Designing a minibinder against a bacterial Schlafen AlbA-2 domain-containing protein

The target is a bacterial Schlafen AlbA-2 domain-containing protein, possibly one domain of it: MTLRDLEKLTAQGESATLEFKKKANHPEKIAKELVAFANTKGGSLLLGVDDNGDLSGTRDIEGEAFILEKAIQELIRPKINYSVEYVHLTEKKGIAIFRVQESYKKPHFVREHANTRKGTAYVRFKDESIQASREVREIIQRRLKNKDIQFTYGEKEKVAVSHLDLHEKITVSEFSQIAKTPKFIASKTLIRLVLANILDVVPNPKGDYFILKEESYEN

The starting binder is: MKATAKDRRNFERIRRKLKRILKRLGIKAEIELVVDEKVGEYVAQVKAEGIDFRAIRLDKVLKRLGIPNLGLRFRILKNEWLVHVYLNN

Here is the predicted structure of the unmutated complex.
């Protein structure tokens, strides 16, 4: 990748597939971004790029990249597929491009420490990495399975869609109460409607919500 | 099991009605005379490739028009949906 190519890329700004970091100061936090890329559509993390997209570079870019690679190795499970490419701006300053592929082993998790068994999954939404809910993790897993899921569009499904005809969004808790069904059944119903491309899930730090997925069709 | 002449006449009647509804909704779908395994009866099967919100619109129209049917069914892996419509209205 040339410097001109990098300038074009960073001019687009951060996105669902692009993240800028100046240094590997908190590699455990940066690992969340990489896991989010792997769990979503893939993406690139540009190490040595300012938050505003300036190609300032970083001294000892190989050392900075090594710090991040160490964190990837220690904290991320299952392991992600990524590559590193360097662009040297001067003899002393460079940029490292971490390219993360969309994973076929997702969901991936980031542990707080190398010796911790428990980790947290993240997904990309817009330019943010958001903790993946149980529903989002289930949707990820079921989209990877090679099993046919069949279901009838019944009363519970109609309740969800009817609510969304009048309201912009619905949560699992709201749907559970409206349909008078346990939360695990409400969750399963909404998941299946997402898998059927009737609904979308919107990841949200304050709790996910579900919306109608409409195509560019006339009504 | 064989479809009777009555089944075939009723099928053609409901098929014409369904065809008009599908055209109004912009749905490309196949309509076939089949046996529904759960009820053991001949029905009109409306089947389309591509699951999207138009399937929901068909379900709503069938209910509004009082056309009895066995409910909309989704098959995720095949990316298809279907509804079995009774031959007698």
């Amino acid at each position: 990748m040339t410097l001109r190519d990098l300038e074009k890329l960073t001019a687009q700004g951060e996105s669902a597939t692009l993240e800028f970091k100046k240094k590997a100061n908190h590699p455990e936090k940066i690992a969340k971004e990489l896991v989010a890329f792997a769990n979503t559509k893939g993406g690139s993390l540009l190490l040595g790029v300012d938050d505003n997209g300036d190609l300032s570079g970083t001294r000892d870019i190989e050392g900075e990249a090594f710090i991040l690679e160490k964190a990837i190795q220690e904290l991320i499970r299952p392991k992600i597929n990524y590559s590193v490419e360097y662009v040297h701006l001067t003899e002393k300053k460079g940029i490292a491009i971490f390219r993360v592929q969309e994973s076929y082993k997702k969901p991936h998790f980031v542990r707080e420490h190398a010796n911790t068994r428990k980790g947290t999954a993240y997904v990309r939404f817009k330019d943010e990495s958001i903790q993946a809910s149980r529903e989002v993790r289930e949707i990820i897993q079921r989209r990877l399975k090679n099993k046919d899921i069949q279901f009838t569009y019944g009363e519970k499904e109609k309740v969800a869609v009817s609510h969304l005809d009048l309201h912009e969004k619905i949560t699992v808790s709201e749907f559970s109460q409206i349909a008078k069904t346990p939360k695990f059944i409400a969750s399963k119903t909404l998941i299946r409607l997402v898998l059927a491309n009737i609904l979308d899930v919107v990841p949200n730090p304050k709790g996910d919500y579900f919306i109608l997925k409409e195509e560019s069709y006339e009504n | 099991m064989k479809a009777t002449a009555k089944d075939r006449r009723n099928f053609e009647r409901i098929r014409r009605k369904l065809k008009r509804i599908l055209k109004r909704l912009g749905i490309k779908a196949e309509i076939e005379l089949v046996v529904d395994e759960k009820v053991g009866e001949y029905v009109a099967q409306v089947k389309a490739e591509g699951i999207d919100f138009r399937a929901i619109r068909l379900d709503k129209v069938l209910k509004r028009l009082g056309i009895p049917n066995l409910g909309l069914r989704f098959r995720i892996l095949k990316n298809e949906w279907l509804v079995h419509v009774y031959l007698n209205n």

Every structure here, and every gain, loss or tie, is estimated by computation rather than measured.

Binder loop residue I51 rests against the target's A196. What does the substitution I51S do? Predicted affinity is lower. Serine still touches A196, and binder F74 now does too, but a small polar side chain may cover this spot less well in the present setting. The starting binder remains the working design.

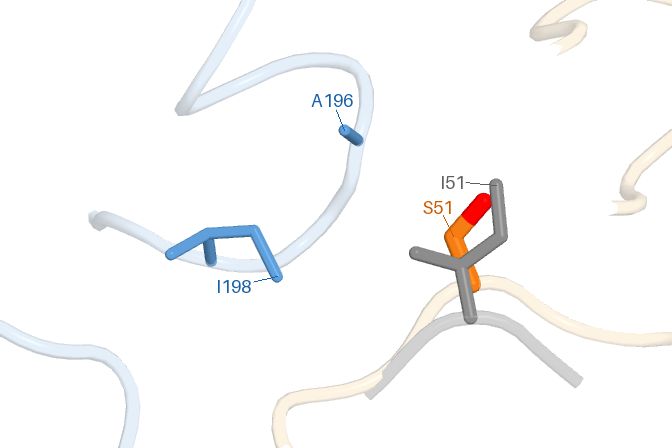
I51S is shown near target A196 and I198, with the old side chain gray, the new one orange and target residues blue. These views use one predicted model apiece and draw its polar contacts as dashes; the discussion ignores those that don't recur across predictions.

In another binder loop, L77 contacts target N146, K147 and D148, and its backbone hydrogen-bonds to D148. How does L77Q fare? Computed binding is essentially unchanged, so leucine stays. Glutamine hydrogen-bonds to N146 and still touches D148 but leaves K147, while binder F74 reaches target A196. The gains and losses may cancel.

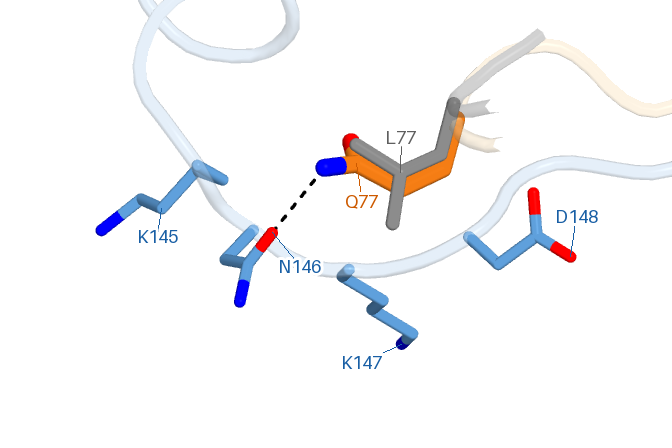
L77Q is shown with target K145, N146, K147 and D148.

I76, in the binder's third strand, pairs its backbone with target I149 and nestles against I149, L195 and A196. What follows from I76P? The modelled interface deteriorates sharply, and no reliable bound arrangement emerges. Proline lacks a backbone NH and fits strands poorly, so it probably disrupts the pairing.

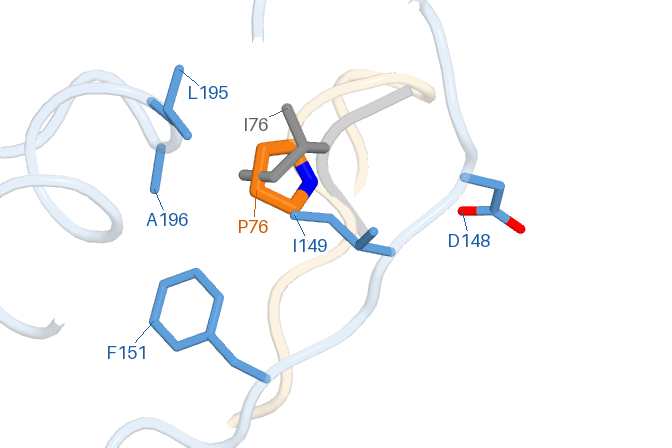
I76P appears among target I149, F151, L195 and A196.

On the same strand, binder F74 shares a backbone hydrogen bond with target F151 and touches F151, Y153 and I198. What happens with F74Y? By the model, the design is far less likely to bind, and its placement is uncertain. The added hydroxyl may be buried among hydrophobic groups without a partner.

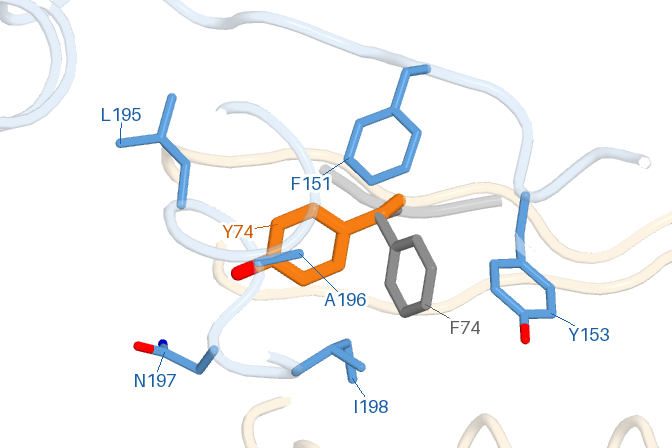
F74Y is drawn with target F151, Y153, L195 and I198.

Binder loop residue D52 only grazes target N197 and I198. What is the effect of D52I? Computed binding drops steeply. Isoleucine settles against I198, but binder I51, F53 and D59 lose their respective contacts with target A196, V161 and Y153. The local gain seems to come at the cost of the wider fit.

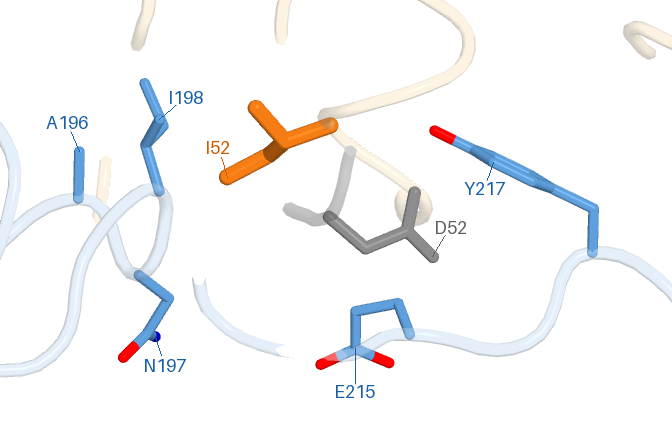
D52I is shown near target A196, N197, I198 and E215.

Binder L72, in the loop before the third strand, lies against target Y153, and their backbones hydrogen-bond. How does L72W compare? Predicted affinity is much lower, and the model finds no convincing complex. Tryptophan may be too bulky to let the backbones meet.

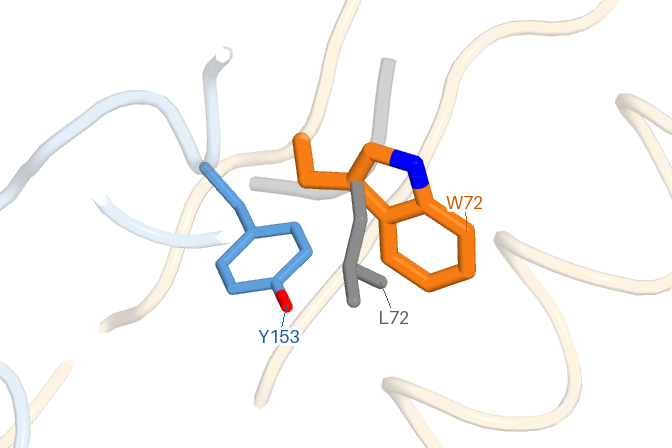
L72W is shown beside target Y153.

And L72D, replacing the same leucine against target Y153? Computed binding falls a long way, with no dependable structure to inspect. Aspartate brings charge and little nonpolar surface, so together with the previous round this suggests that both leucine's shape and its hydrophobicity matter.

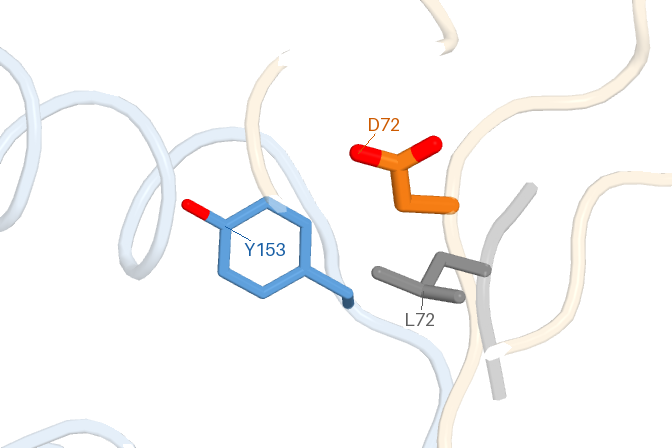
L72D is drawn next to target Y153.

Back at binder I51, which touches target A196, what does I51F do? The design is less likely to bind, by the model. Phenylalanine contacts target A196 and N197, and binder F74 also reaches A196, so the contacts do not explain the decline.

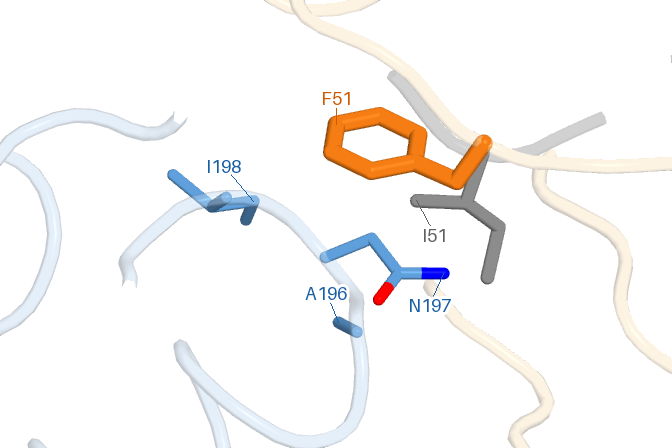
I51F appears with target A196, N197 and I198.

Binder L77 still lies along target N146, K147 and D148. What comes of L77T? Predicted affinity holds about level, and the working design is still the starting one. Threonine touches D148 and hydrogen-bonds to the target backbone at K147, D148 and I149. These bonds may only offset lost packing and the cost of shedding water.

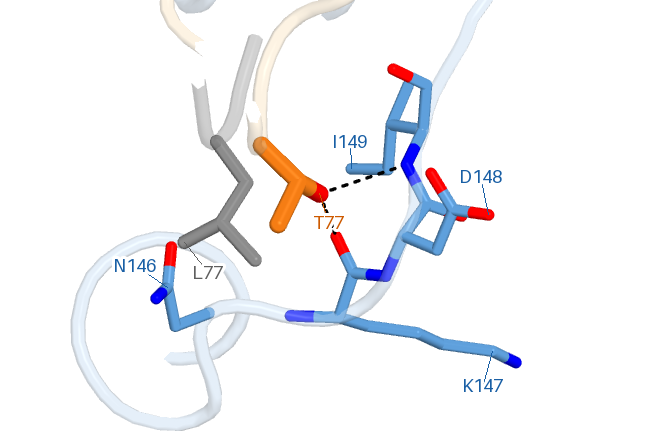
L77T is shown along target N146, K147, D148 and I149.

What about I76E, where the binder's isoleucine meets target I149, L195 and A196? The modelled interface deteriorates severely, leaving no trustworthy bound structure. Burying a negative charge in this hydrophobic patch is the likely problem.

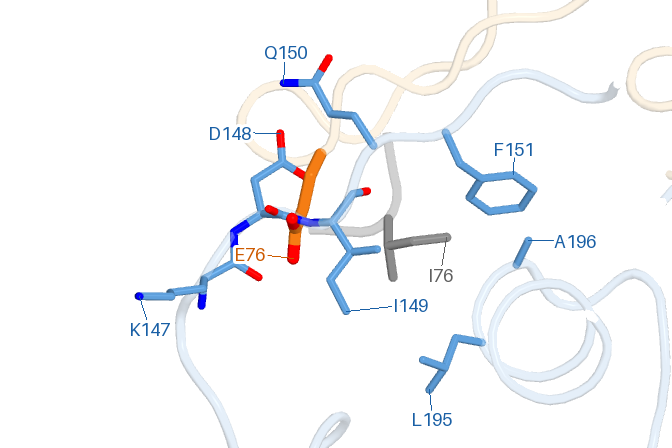
The I76E variant is laid onto the earlier design's pose, near target I149, F151, L195 and A196.

The next round tries L77P in the binder loop that touches target N146, K147 and D148. How does it fare? Computed binding goes up, and L77P enters the working design. Proline touches the same residues but loses the backbone hydrogen bond to D148. Elsewhere, binder I51 reaches target I198, binder R73 touches target Q150, and binder R75 hydrogen-bonds to Q150, while binder D59 leaves target Y153. Unlike glutamine or threonine, proline restricts the backbone, which may steady the neighbouring strand.

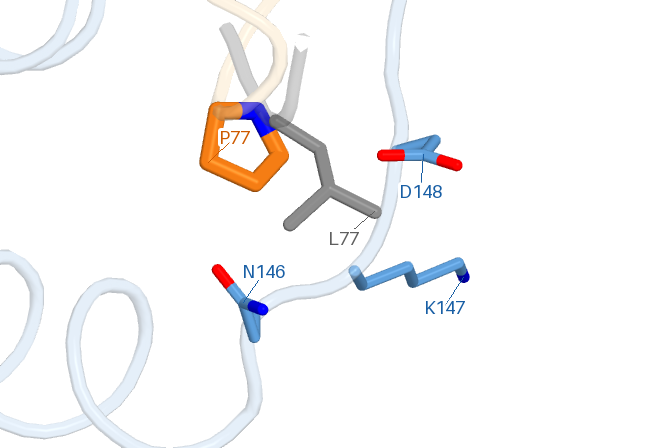
L77P is drawn with target N146, K147 and D148.

With P77 in place, binder D52 just brushes target I198. What does D52I do here? Predicted affinity is lower, so aspartate stays. Isoleucine contacts target A196 and I198, but binder I51 loses both, and binder R75 loses its hydrogen bond to target Q150. As before, the new side chain appears to displace its neighbour.

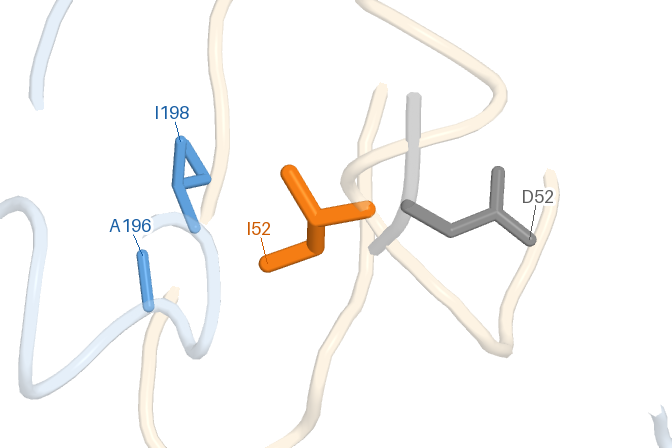
D52I is shown beside target A196 and I198.

Binder I51 now touches both target A196 and I198. What does I51S do in this setting? The modelled interface improves, and the substitution is carried forward. Serine keeps only A196, while binder F74, R75 and I76 gain contacts with target A196, D148 and R192, respectively. Binder D59 loses a salt bridge to target K158, and binder R75 and P77 lose packing against target Q150 and N146. The same substitution was unfavorable before L77P, so its effect depends on context. Perhaps a smaller residue lets the strand settle better once proline is present.

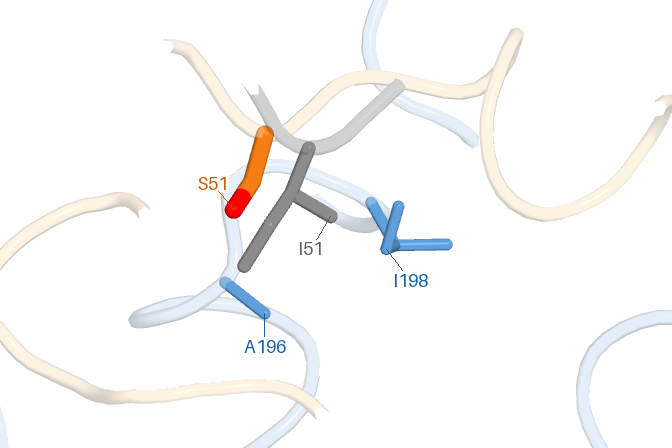
I51S is drawn with target A196 and I198.

Binder R75, in the third strand, leans on target D148. What results from R75I? Computed binding hardly moves, and arginine is retained. Isoleucine touches target D148 and Q150, binder R73 trades packing against Q150 for a hydrogen bond, and binder P77 reaches target R142. Arginine's charge seems dispensable here.

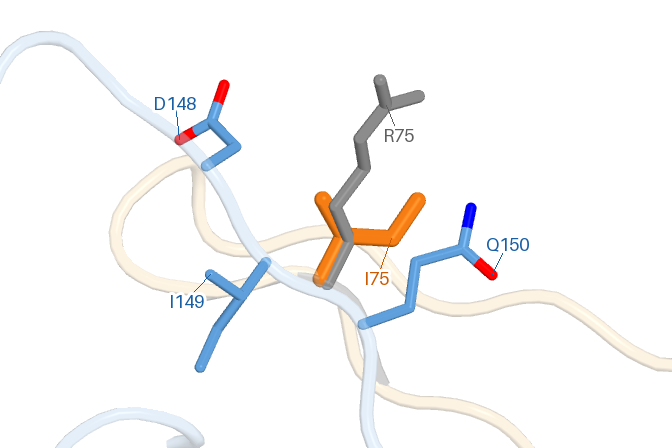
R75I appears with target D148, I149 and Q150.

What does L72Y do, where the binder's leucine touches and backbone-pairs with target Y153? The model rates the design far less likely to bind and cannot place it with confidence. As with tryptophan, the aromatic ring probably does not fit.

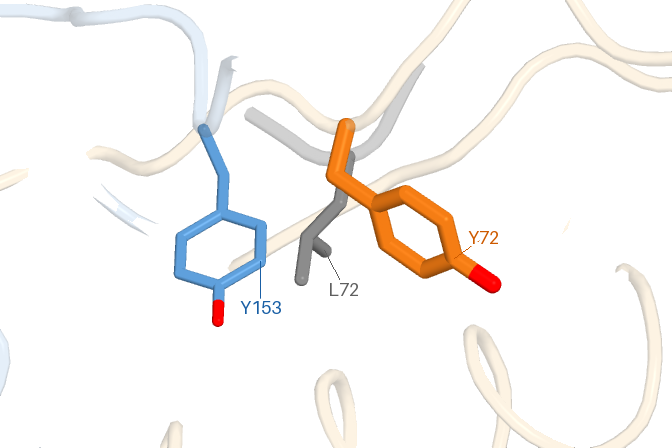
L72Y is shown against target Y153.

The best design carries L77P and I51S, and its predicted affinity is far higher than the starting binder's: MKATAKDRRNFERIRRKLKRILKRLGIKAEIELVVDEKVGEYVAQVKAEGSDFRAIRLDKVLKRLGIPNLGLRFRIPKNEWLVHVYLNN

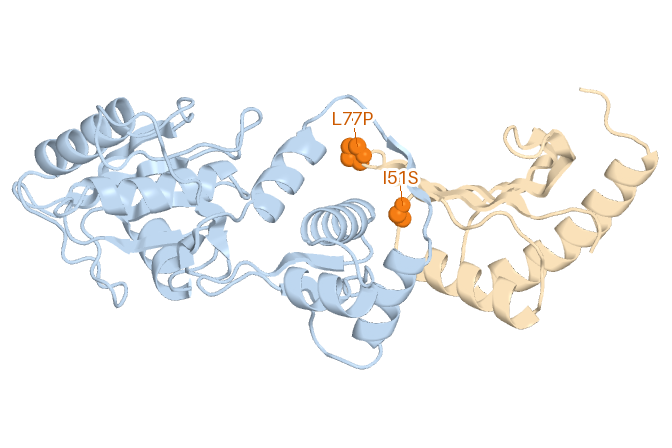
The whole final complex is shown with the target pale blue, the binder pale orange and the side chains changed by I51S and L77P as orange spheres.

The predictions favor a binder whose L72, F74 and I76 pair backbones with target Y153, F151 and I149 while covering the nearby hydrophobic surface, including L195, A196 and I198. In the final model, the binder's second helix adds support, untested by substitution: F53 and I56 provide hydrophobic packing, and R57 and K60 form salt bridges with target E215 and D165.

On the binder, the predictions favor keeping leucine at 72, phenylalanine at 74 and isoleucine at 76. They argue against large aromatics or aspartate at 72, tyrosine at 74, proline or glutamate at 76, and isoleucine in place of D52. Position 75 accepts arginine or isoleucine. Proline is preferred at 77, just beyond the strand, and a small serine at 51 is favored only alongside that proline.